The target is ribonuclease VapC from Streptosporangiaceae.

Target sequence: MIVIDAGALVKVLVEKGPSADAVRKRLVGESLTAPAHIDVEVLSVLRGLVLSGKLAADQAEAGLGLLEIMPLQRVPLPVYLRRGWQLRGNYSAYDALYLAVAETLSCPLVTSDARISRGNGARCEIEVFA

Starting nanobody, numbered sequentially along its chain: EVQLQASGGGLVQAGGSLRLSCAASGRTSSILAMAWFRQAPGKEREFVTAIIPDIGMTSYTDSVKGRFTISRDNAKNTVYLEMNSLKPEDTAVYYCATIFYPKGKLLSDPEGYDYWGQGTQVTVSS

Backbone model:
């Protein structure tokens, strides 16, 4: 079991190359969990990539199709808000909820953002794929 | 415009093995996922396993985990189901299916699938 954040998931859905392939390989045989806001974050990242010309619209649409069908357990946010608040000094609210879920499930967080691994106060393993 | 040909079924003793294949032809480049379902007499069609090749994910129903393996030959658009440690309760017609157009359904939901093969019979005797 792993918790995956939006940045790492976008790599899986739309990117090609060794970095994205490393994340795909890491997901083999794993069940995936995320806080329920992950879908909006992925949508927002894909929108930004298309508007900036870094991703074709049909590639973003294919990525959203994969997100719709892939097995991903989405957890409700309210249970994690108190722990997210405790982490506020070192992490954004968005990142803190990924950490809170990973801590509660006693599993690693898979992320594409190395800054999360440099923060203080998280009680979960953090695996960075840059 | 995709045709699916399932094959490899047969009669086998409990504890035995079979390999099913599902060959896809036609417009195969747009397939998002390929899956196996099964239907025993008098029962509803049930999900067995699926593969999402572009992201390298596989999914299995609990009763087949560790016994069944789905794989894909990317060069030939063929999906395989390796079935080991077969049990009499695995007796069913096995259908392969594909997703082209996402419909907001789980991989385990047959209503999410666009094209279906004709099925192949698997019979496991005790």
């Amino acid at each position: 079991m792993i918790v995956i954040d939006a940045g790492a998931l976008v790599k899986v859905l739309v990117e090609k190359g060794p970095s994205a392939d490393a994340v795909r390989k890491r997901l083999v045989g794993e069940s995936l969990t995320a806080p329920a806001h992950i879908d909006v974050e992925v949508l927002s990242v894909l929108r930004g990539l298309v508007l900036s010309g870094k991703l074709a619209a049909d590639q973003a649409e294919a990525g959203l199709g994969l997100l719709e069908i892939m097995p991903l357990q989405r957890v409700p946010l309210p249970v994690y808000l108190r722990r997210g608040w405790q982490l506020r000094g070192n992490y954004s609210a968005y990142d803190a909820l990924y950490l809170a879920v990973a801590e509660t499930l006693s599993c690693p967080l898979v992320t594409s953002d190395a800054r999360i691994s440099r923060g203080n106060g998280a009680r979960c393993e953090i695996e960075v794929f840059a | 415009e995709v045709q699916l040909q399932a094959s490899g079924g047969g009669l086998v003793q409990a504890g035995g093995s079979l390999r099913l294949s599902c060959a896809a032809s036609g417009r195969t480049s747009s397939i998002l996922a390929m899956a196996w379902f099964r239907q025993a007499p008098g029962k509803e069609r049930e999900f067995v396993t699926a593969i999402i090749p572009d992201i390298g994910m596989t999914s299995y129903t609990d009763s087949v985990k560790g016994r069944f393996t789905i794989s894909r030959d990317n060069a030939k658009n063929t999906v395989y189901l390796e079935m080991n440690s077969l049990k009499p309760e695995d007796t069913a017609v096995y259908y392969c299916a594909t997703i082209f157009y996402p419909k907001g359904k789980l991989l385990s939901d047959p209503e999410g699938y666009d094209y279906w093969g004709q099925g192949t019979q698997v019979t496991v005797s005790s």

All structures and outcomes here come from computation, and no affinity has been measured.

## Round 1: S59W and K103Y

With S59W in CDR2 and K103Y in CDR3, the nanobody is predicted to bind more weakly. Its S59 only grazes target P71, whereas W59 rests against M70 and P71. Y103, like the lysine, hardly reaches target E68. Nearby, binder I55 trades M70 for R24, M57 leaves P71, and D54 loses its backbone hydrogen bond to R24. The bulky tryptophan may displace its neighbours, though the two mutations are not separated.

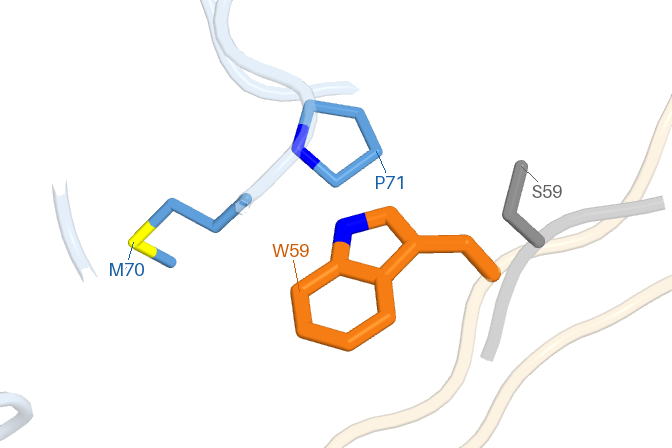
S59W beside target M70 and P71, with the old side chain gray, the new one orange and target residues blue. Dashes in these pictures mark polar contacts in a single prediction; some don't hold up in repeat predictions, and the text doesn't count them.

## Round 2: Y101S

Y101S in CDR3 leaves computed binding about the same. Neither side chain makes steady contact with the target, so the ring appears dispensable. The starting design remains the running best.

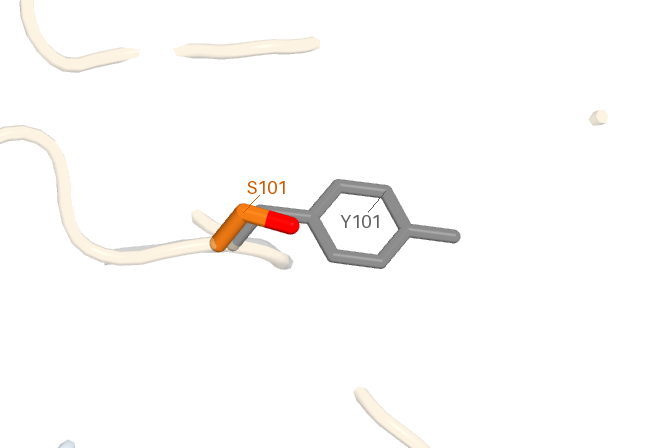
Y101S, with no target residue close enough to be drawn.

## Round 3: D54Y

Computed binding goes up with D54Y in CDR2. The aspartate offers only a backbone hydrogen bond to target R24. Tyrosine keeps it, adds another hydrogen bond to R24, packs against target L13, R24 and L66, and hydrogen-bonds to the backbone of V14 and E15. The wider contact may help, as may removing a charge beside nonpolar residues. D54Y is carried forward.

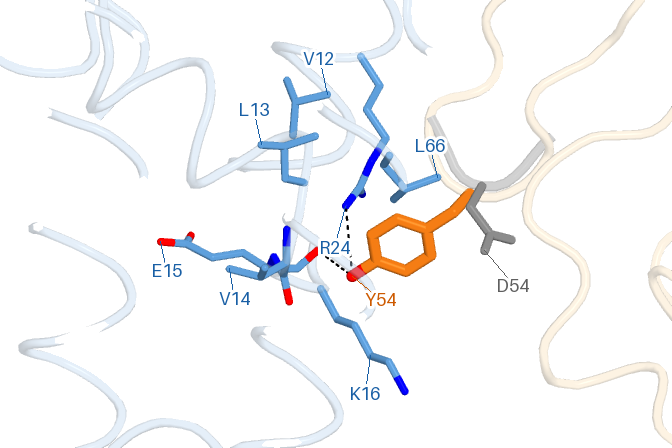
D54Y among target L13, V14, E15, R24 and L66.

## Round 4: M57I

The CDR2 mutation M57I is predicted to weaken binding. Methionine spans the target's L32, M70 and P71, but isoleucine reaches only P71, and binder Y54 loses its backbone hydrogen bond to R24. Being hydrophobic seems insufficient here: a shorter, branched side chain probably cannot follow methionine's path. M57 stays.

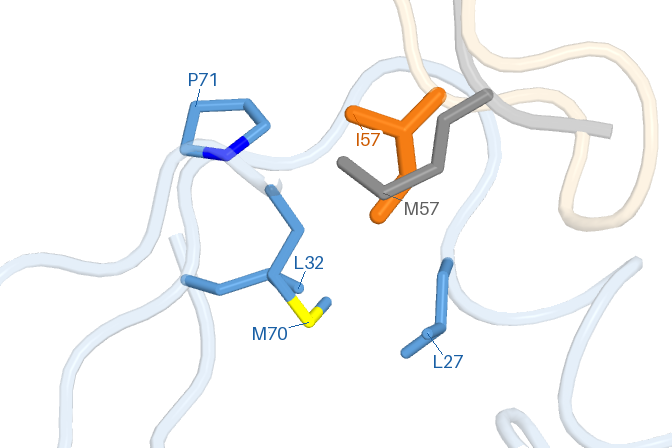
M57I near target L32, M70 and P71.

## Round 5: L32E

L32E, in the binder's CDR1, sends computed binding sharply down. The leucine lies against G65, L66 and I69 on a target helix, and with glutamate the model finds no reliable placement for the nanobody. A likely reason is that this nonpolar patch offers nothing to compensate a buried carboxylate. The leucine is retained.

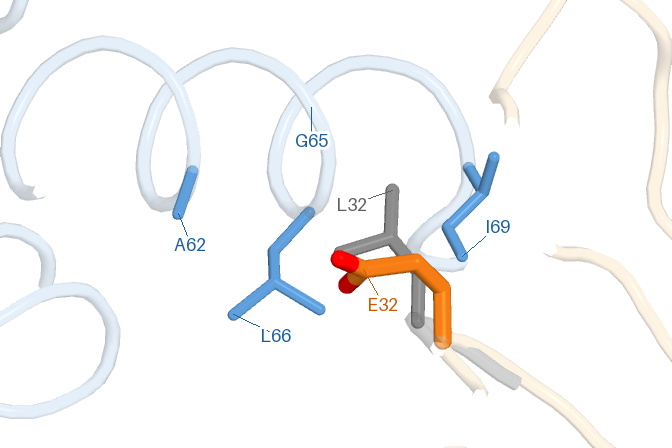
Binder L32E near target A62, G65, L66 and I69.

## Round 6: L32M and I52L

Pairing L32M in CDR1 with I52L in CDR2 makes little difference to predicted binding. Binder M32 keeps target G65 and L66 and exchanges I69 for A62. L52 covers target I69 and M70 just as isoleucine does. Both sites seem to accept a similarly sized hydrophobic side chain, but the running best is unchanged.

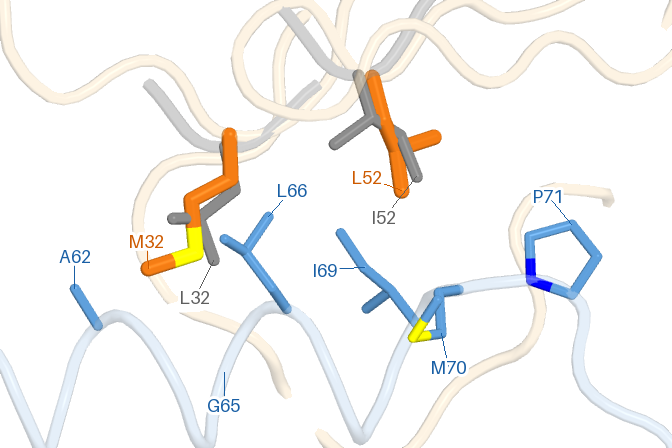
L32M and I52L along target A62, G65, L66, I69 and M70.

## Round 7: L32T, I99V and L107A

A variant with L32T in CDR1 and I99V and L107A in CDR3 is predicted to bind far more weakly. In the running best, binder L32 covers target G65, L66 and I69, I99 meets I69, and L107 meets P71. The variant has no dependable bound structure. Each mutation shortens a hydrophobic contact residue, so lost packing is plausible, but none can be singled out. All are dropped.

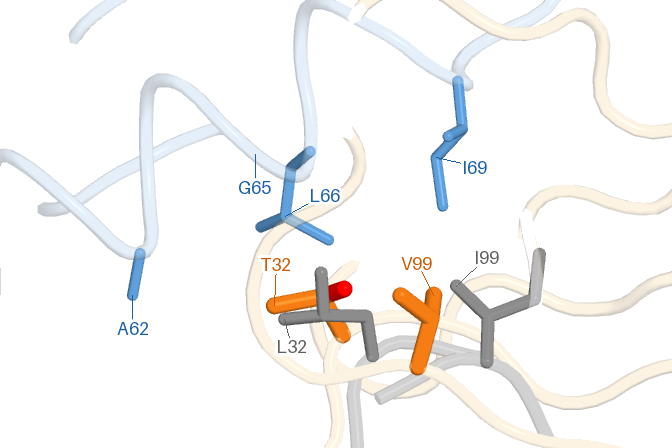
L32T and I99V near target A62, G65, L66 and I69.

## Round 8: L107M

Computed binding holds roughly steady with L107M in CDR3. Methionine keeps leucine's contact with target P71 and also reaches I69. Meanwhile binder I55 shifts from M70 to R24, and Y54 gives up its backbone hydrogen bond to R24. These gains and losses may cancel, and L107 stays.

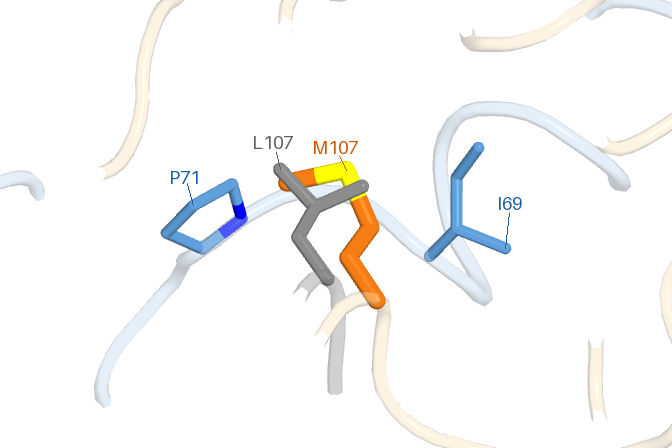
L107M beside target I69 and P71.

## Round 9: G56T and L107Y

G56T in CDR2, together with L107Y in CDR3, brings a large fall in computed binding. Beforehand, binder G56 has no lasting target contact and L107 sits on target P71; afterwards the nanobody cannot be placed with confidence. Threonine could strain a loop shape that glycine permits, or tyrosine could be too bulky beside P71. Neither mutation is kept.

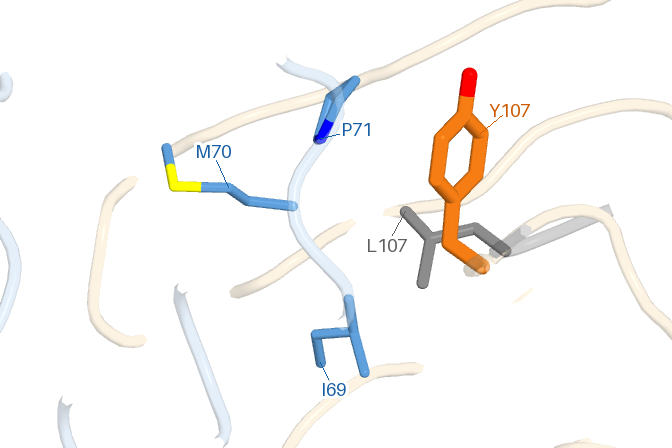
L107Y near target I69, M70 and P71.

## Round 10: M57Y and P102T

The nanobody is predicted to bind much more weakly with M57Y in CDR2 and P102T in CDR3. Y57 retains the target's L32 and P71 and hydrogen-bonds to the E30 backbone, but loses M70. T102 keeps proline's contacts with target G65 and E68, adding I69 and a hydrogen bond to E68.

Elsewhere, binder L32 leaves G65, and Y54 loses both L13 and its backbone bond to R24. The new hydrogen bonds may come at the expense of the overall fit, and the pair is discarded.

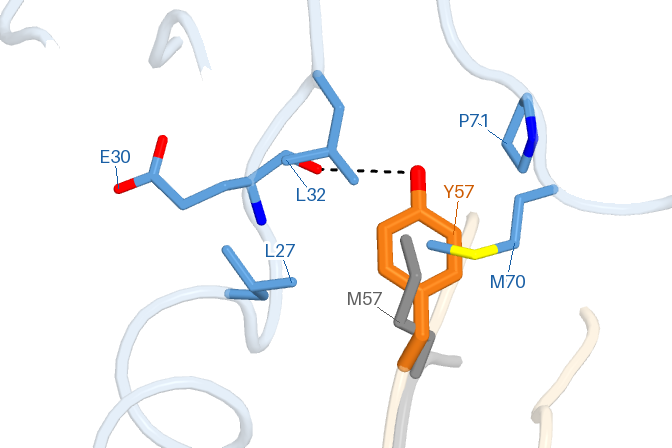
M57Y near target E30, L32, M70 and P71.

## Round 11: L32M, Y54A and F100V

Combining L32M in CDR1, Y54A in CDR2 and F100V in CDR3 gives a design predicted to bind more tightly. Binder M32 holds target G65 and L66 but not I69. A54 keeps only the packing against L66, shedding all the tyrosine's hydrogen bonds. Position 100 has no steady target contact before or after.

The contacts do not explain the gain, and no mutation can take the credit alone. They do suggest that the tyrosine's network is not essential, and that losing the aspartate may have mattered in round 3. All three mutations enter the running best.

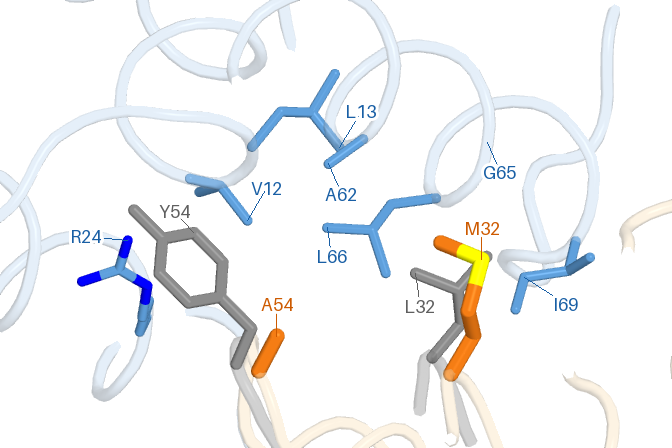
Y54A and L32M near target L13, R24, G65, L66 and I69.

## Round 12: I52T and S59L

Computed binding drops steeply with the CDR2 pair I52T and S59L. Binder I52 normally packs against target I69 and M70 while S59 brushes P71, and the variant yields no trustworthy complex. Threonine may be too small and polar for that patch, or leucine may crowd position 59, as tryptophan possibly does in round 1. Both are set aside.

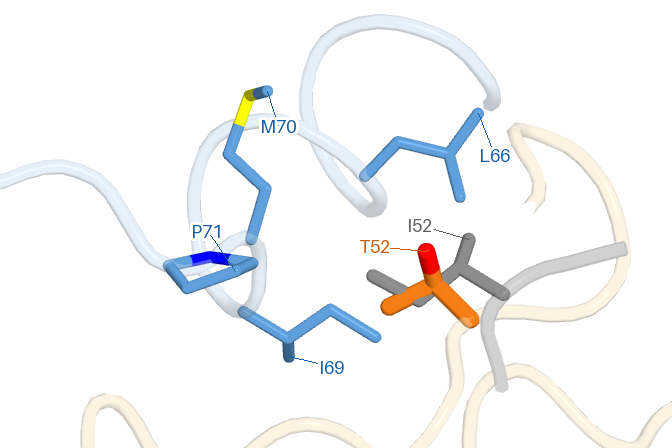
I52T near target L66, I69, M70 and P71.

## Round 13: G104N

With G104N in CDR3, predicted binding is essentially unchanged. The glycine backbone hydrogen-bonds to target E68, whereas asparagine only skims that residue. The bond therefore seems to contribute little overall. G104 remains.

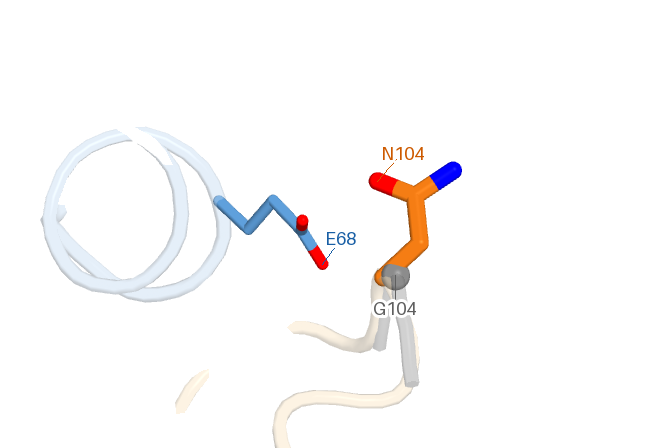
G104N beside target E68.

## Round 14: A33G and G104N

Making A33G in CDR1 alongside G104N in CDR3 leaves computed binding near that of the running best. Binder residue 33 is at the edge of target I69 as either alanine or glycine, and N104 again forfeits the hydrogen bond to E68. The alanine's methyl group appears to add little. Neither mutation is adopted.

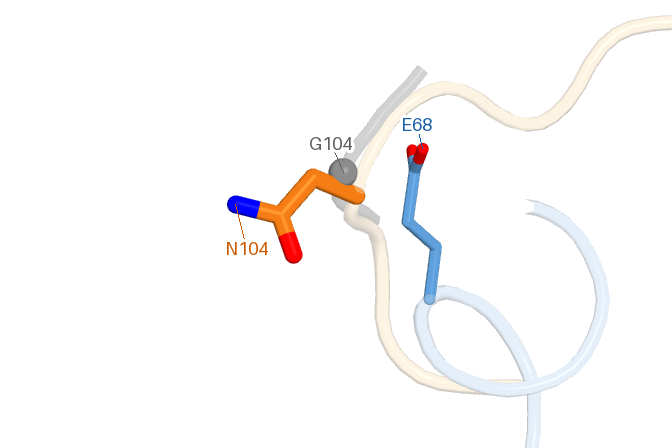
G104N next to target E68, in the variant that also carries A33G.

## Round 15: I55Y and I99F

I55Y in CDR2 plus I99F in CDR3 is predicted to weaken binding greatly. In the running best, binder I55 nestles against target V12 and M70, and I99 lightly touches I69. With both aromatics, no convincing binding arrangement emerges. Either ring could be too large for its site, and both isoleucines are retained.

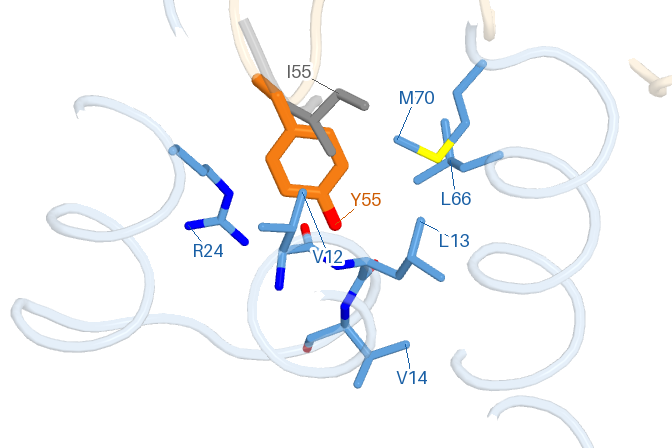
I55Y, with the variant laid onto the earlier design's pose, near target V12, R24, L66 and M70.

## Round 16: M32L and M57S

Computed binding goes down by a wide margin with M32L in CDR1 and M57S in CDR2. Binder L32 contacts target G65 and I69, where methionine contacts G65 and L66. S57 abandons the target's L32 and M70 and scarcely reaches P71. Since leucine at binder position 32 serves in earlier designs, the lost reach at 57 is the likelier cause, though it is not isolated. Both methionines stay.

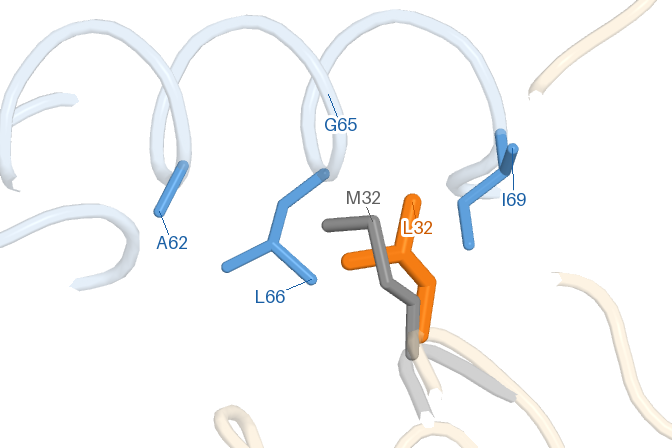
M32L along target A62, G65, L66 and I69.

## Round 17: I52L and L106G

With I52L in CDR2 and L106G in CDR3, the nanobody is predicted to bind more tightly. L52 meets the same target residues as isoleucine, I69 and M70, and position 106 has no steady target contact in either form. Binder A54 even loses its packing on L66, and I55 its packing on M70. The contacts leave the gain unexplained; a subtler fit at 52 or greater freedom in CDR3 is possible. Both mutations are carried forward.

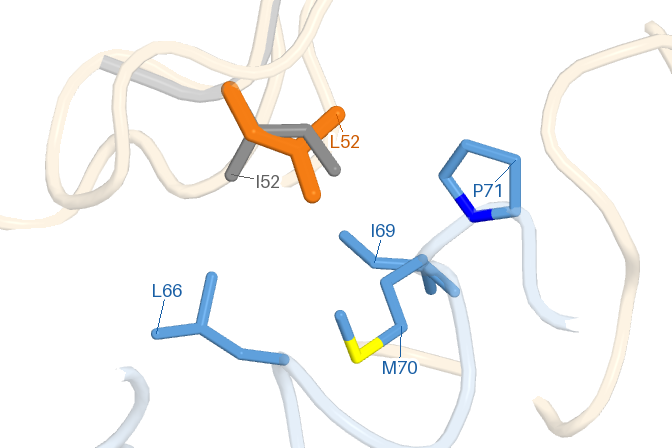
I52L beside target L66, I69, M70 and P71.

## Round 18: A33P, A54K and I55Y

Predicted binding falls heavily with A33P in CDR1 and A54K and I55Y in CDR2. Before these mutations, binder A33 grazes target I69, A54 grazes R24 and L66, and I55 packs against V12. The variant's position on the target is uncertain. Proline could distort the backbone, lysine could be repelled by R24, and I55Y also features in round 15's predicted loss. The causes cannot be separated, and none of the three is kept.

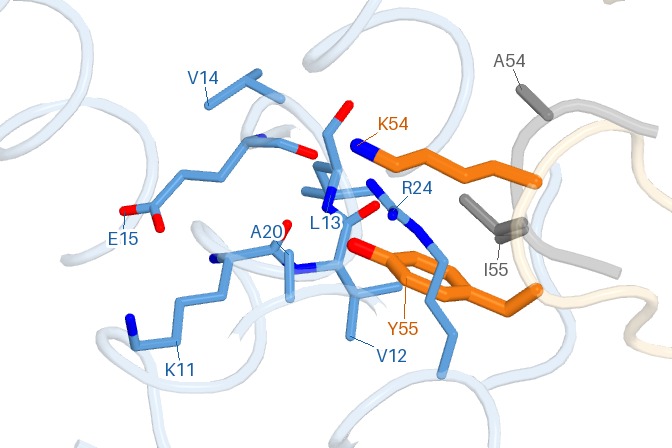
I55Y and A54K, with the variant laid onto the earlier design's pose, near target V12, E15 and R24.

## What the predictions favor

The best design overall comes from round 17 and differs from the start by L32M, I52L, D54A, F100V and L106G. It is predicted to bind far more tightly than the starting nanobody, with moderate confidence in the modelled interface.

Final sequence: EVQLQASGGGLVQAGGSLRLSCAASGRTSSIMAMAWFRQAPGKEREFVTAILPAIGMTSYTDSVKGRFTISRDNAKNTVYLEMNSLKPEDTAVYYCATIVYPKGKGLSDPEGYDYWGQGTQVTVSS

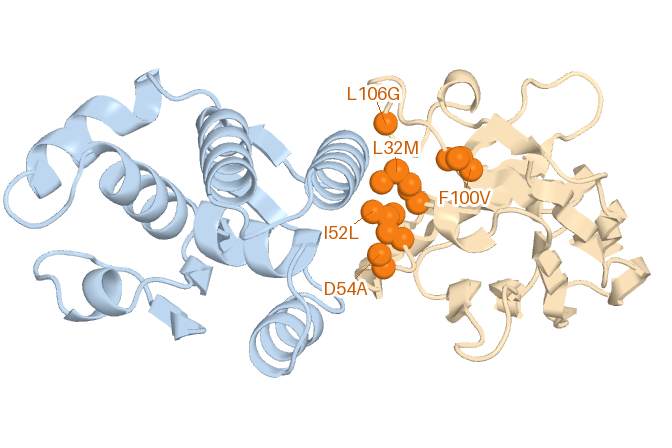
The final complex, with the target pale blue, the binder pale orange and the side chains that differ from the start as orange spheres.

The predictions favor a largely hydrophobic surface over the target's helical A62, G65, L66 and I69 and the adjoining loop residues M70 and P71. Binder position 32 suits methionine or leucine against the helix, and 52 suits leucine or isoleucine against I69 and M70. Position 57 favors methionine, whose long, flexible chain bridges the target's L32, M70 and P71.

Binder I55 covers target V12, I99 meets I69, and P102 lies on G65 and I69; these are worth preserving, although they are only varied in combinations. Position 107 accepts leucine or methionine against I69 and P71. Position 54 favors an uncharged residue, with tyrosine or alanine present in the improved designs, while the hydrogen bond from binder G104 to target E68 appears optional.

The clearest things to avoid are glutamate at binder position 32 and isoleucine at 57. Combinations that shrink the hydrophobic contact residues, make them polar, or put aromatics at 55, 57, 59, 99 or 107 also lower computed binding. Extra contacts and hydrogen bonds are a poor guide by themselves, and the predictions favor keeping the aliphatic packing around target I69, M70 and P71 intact.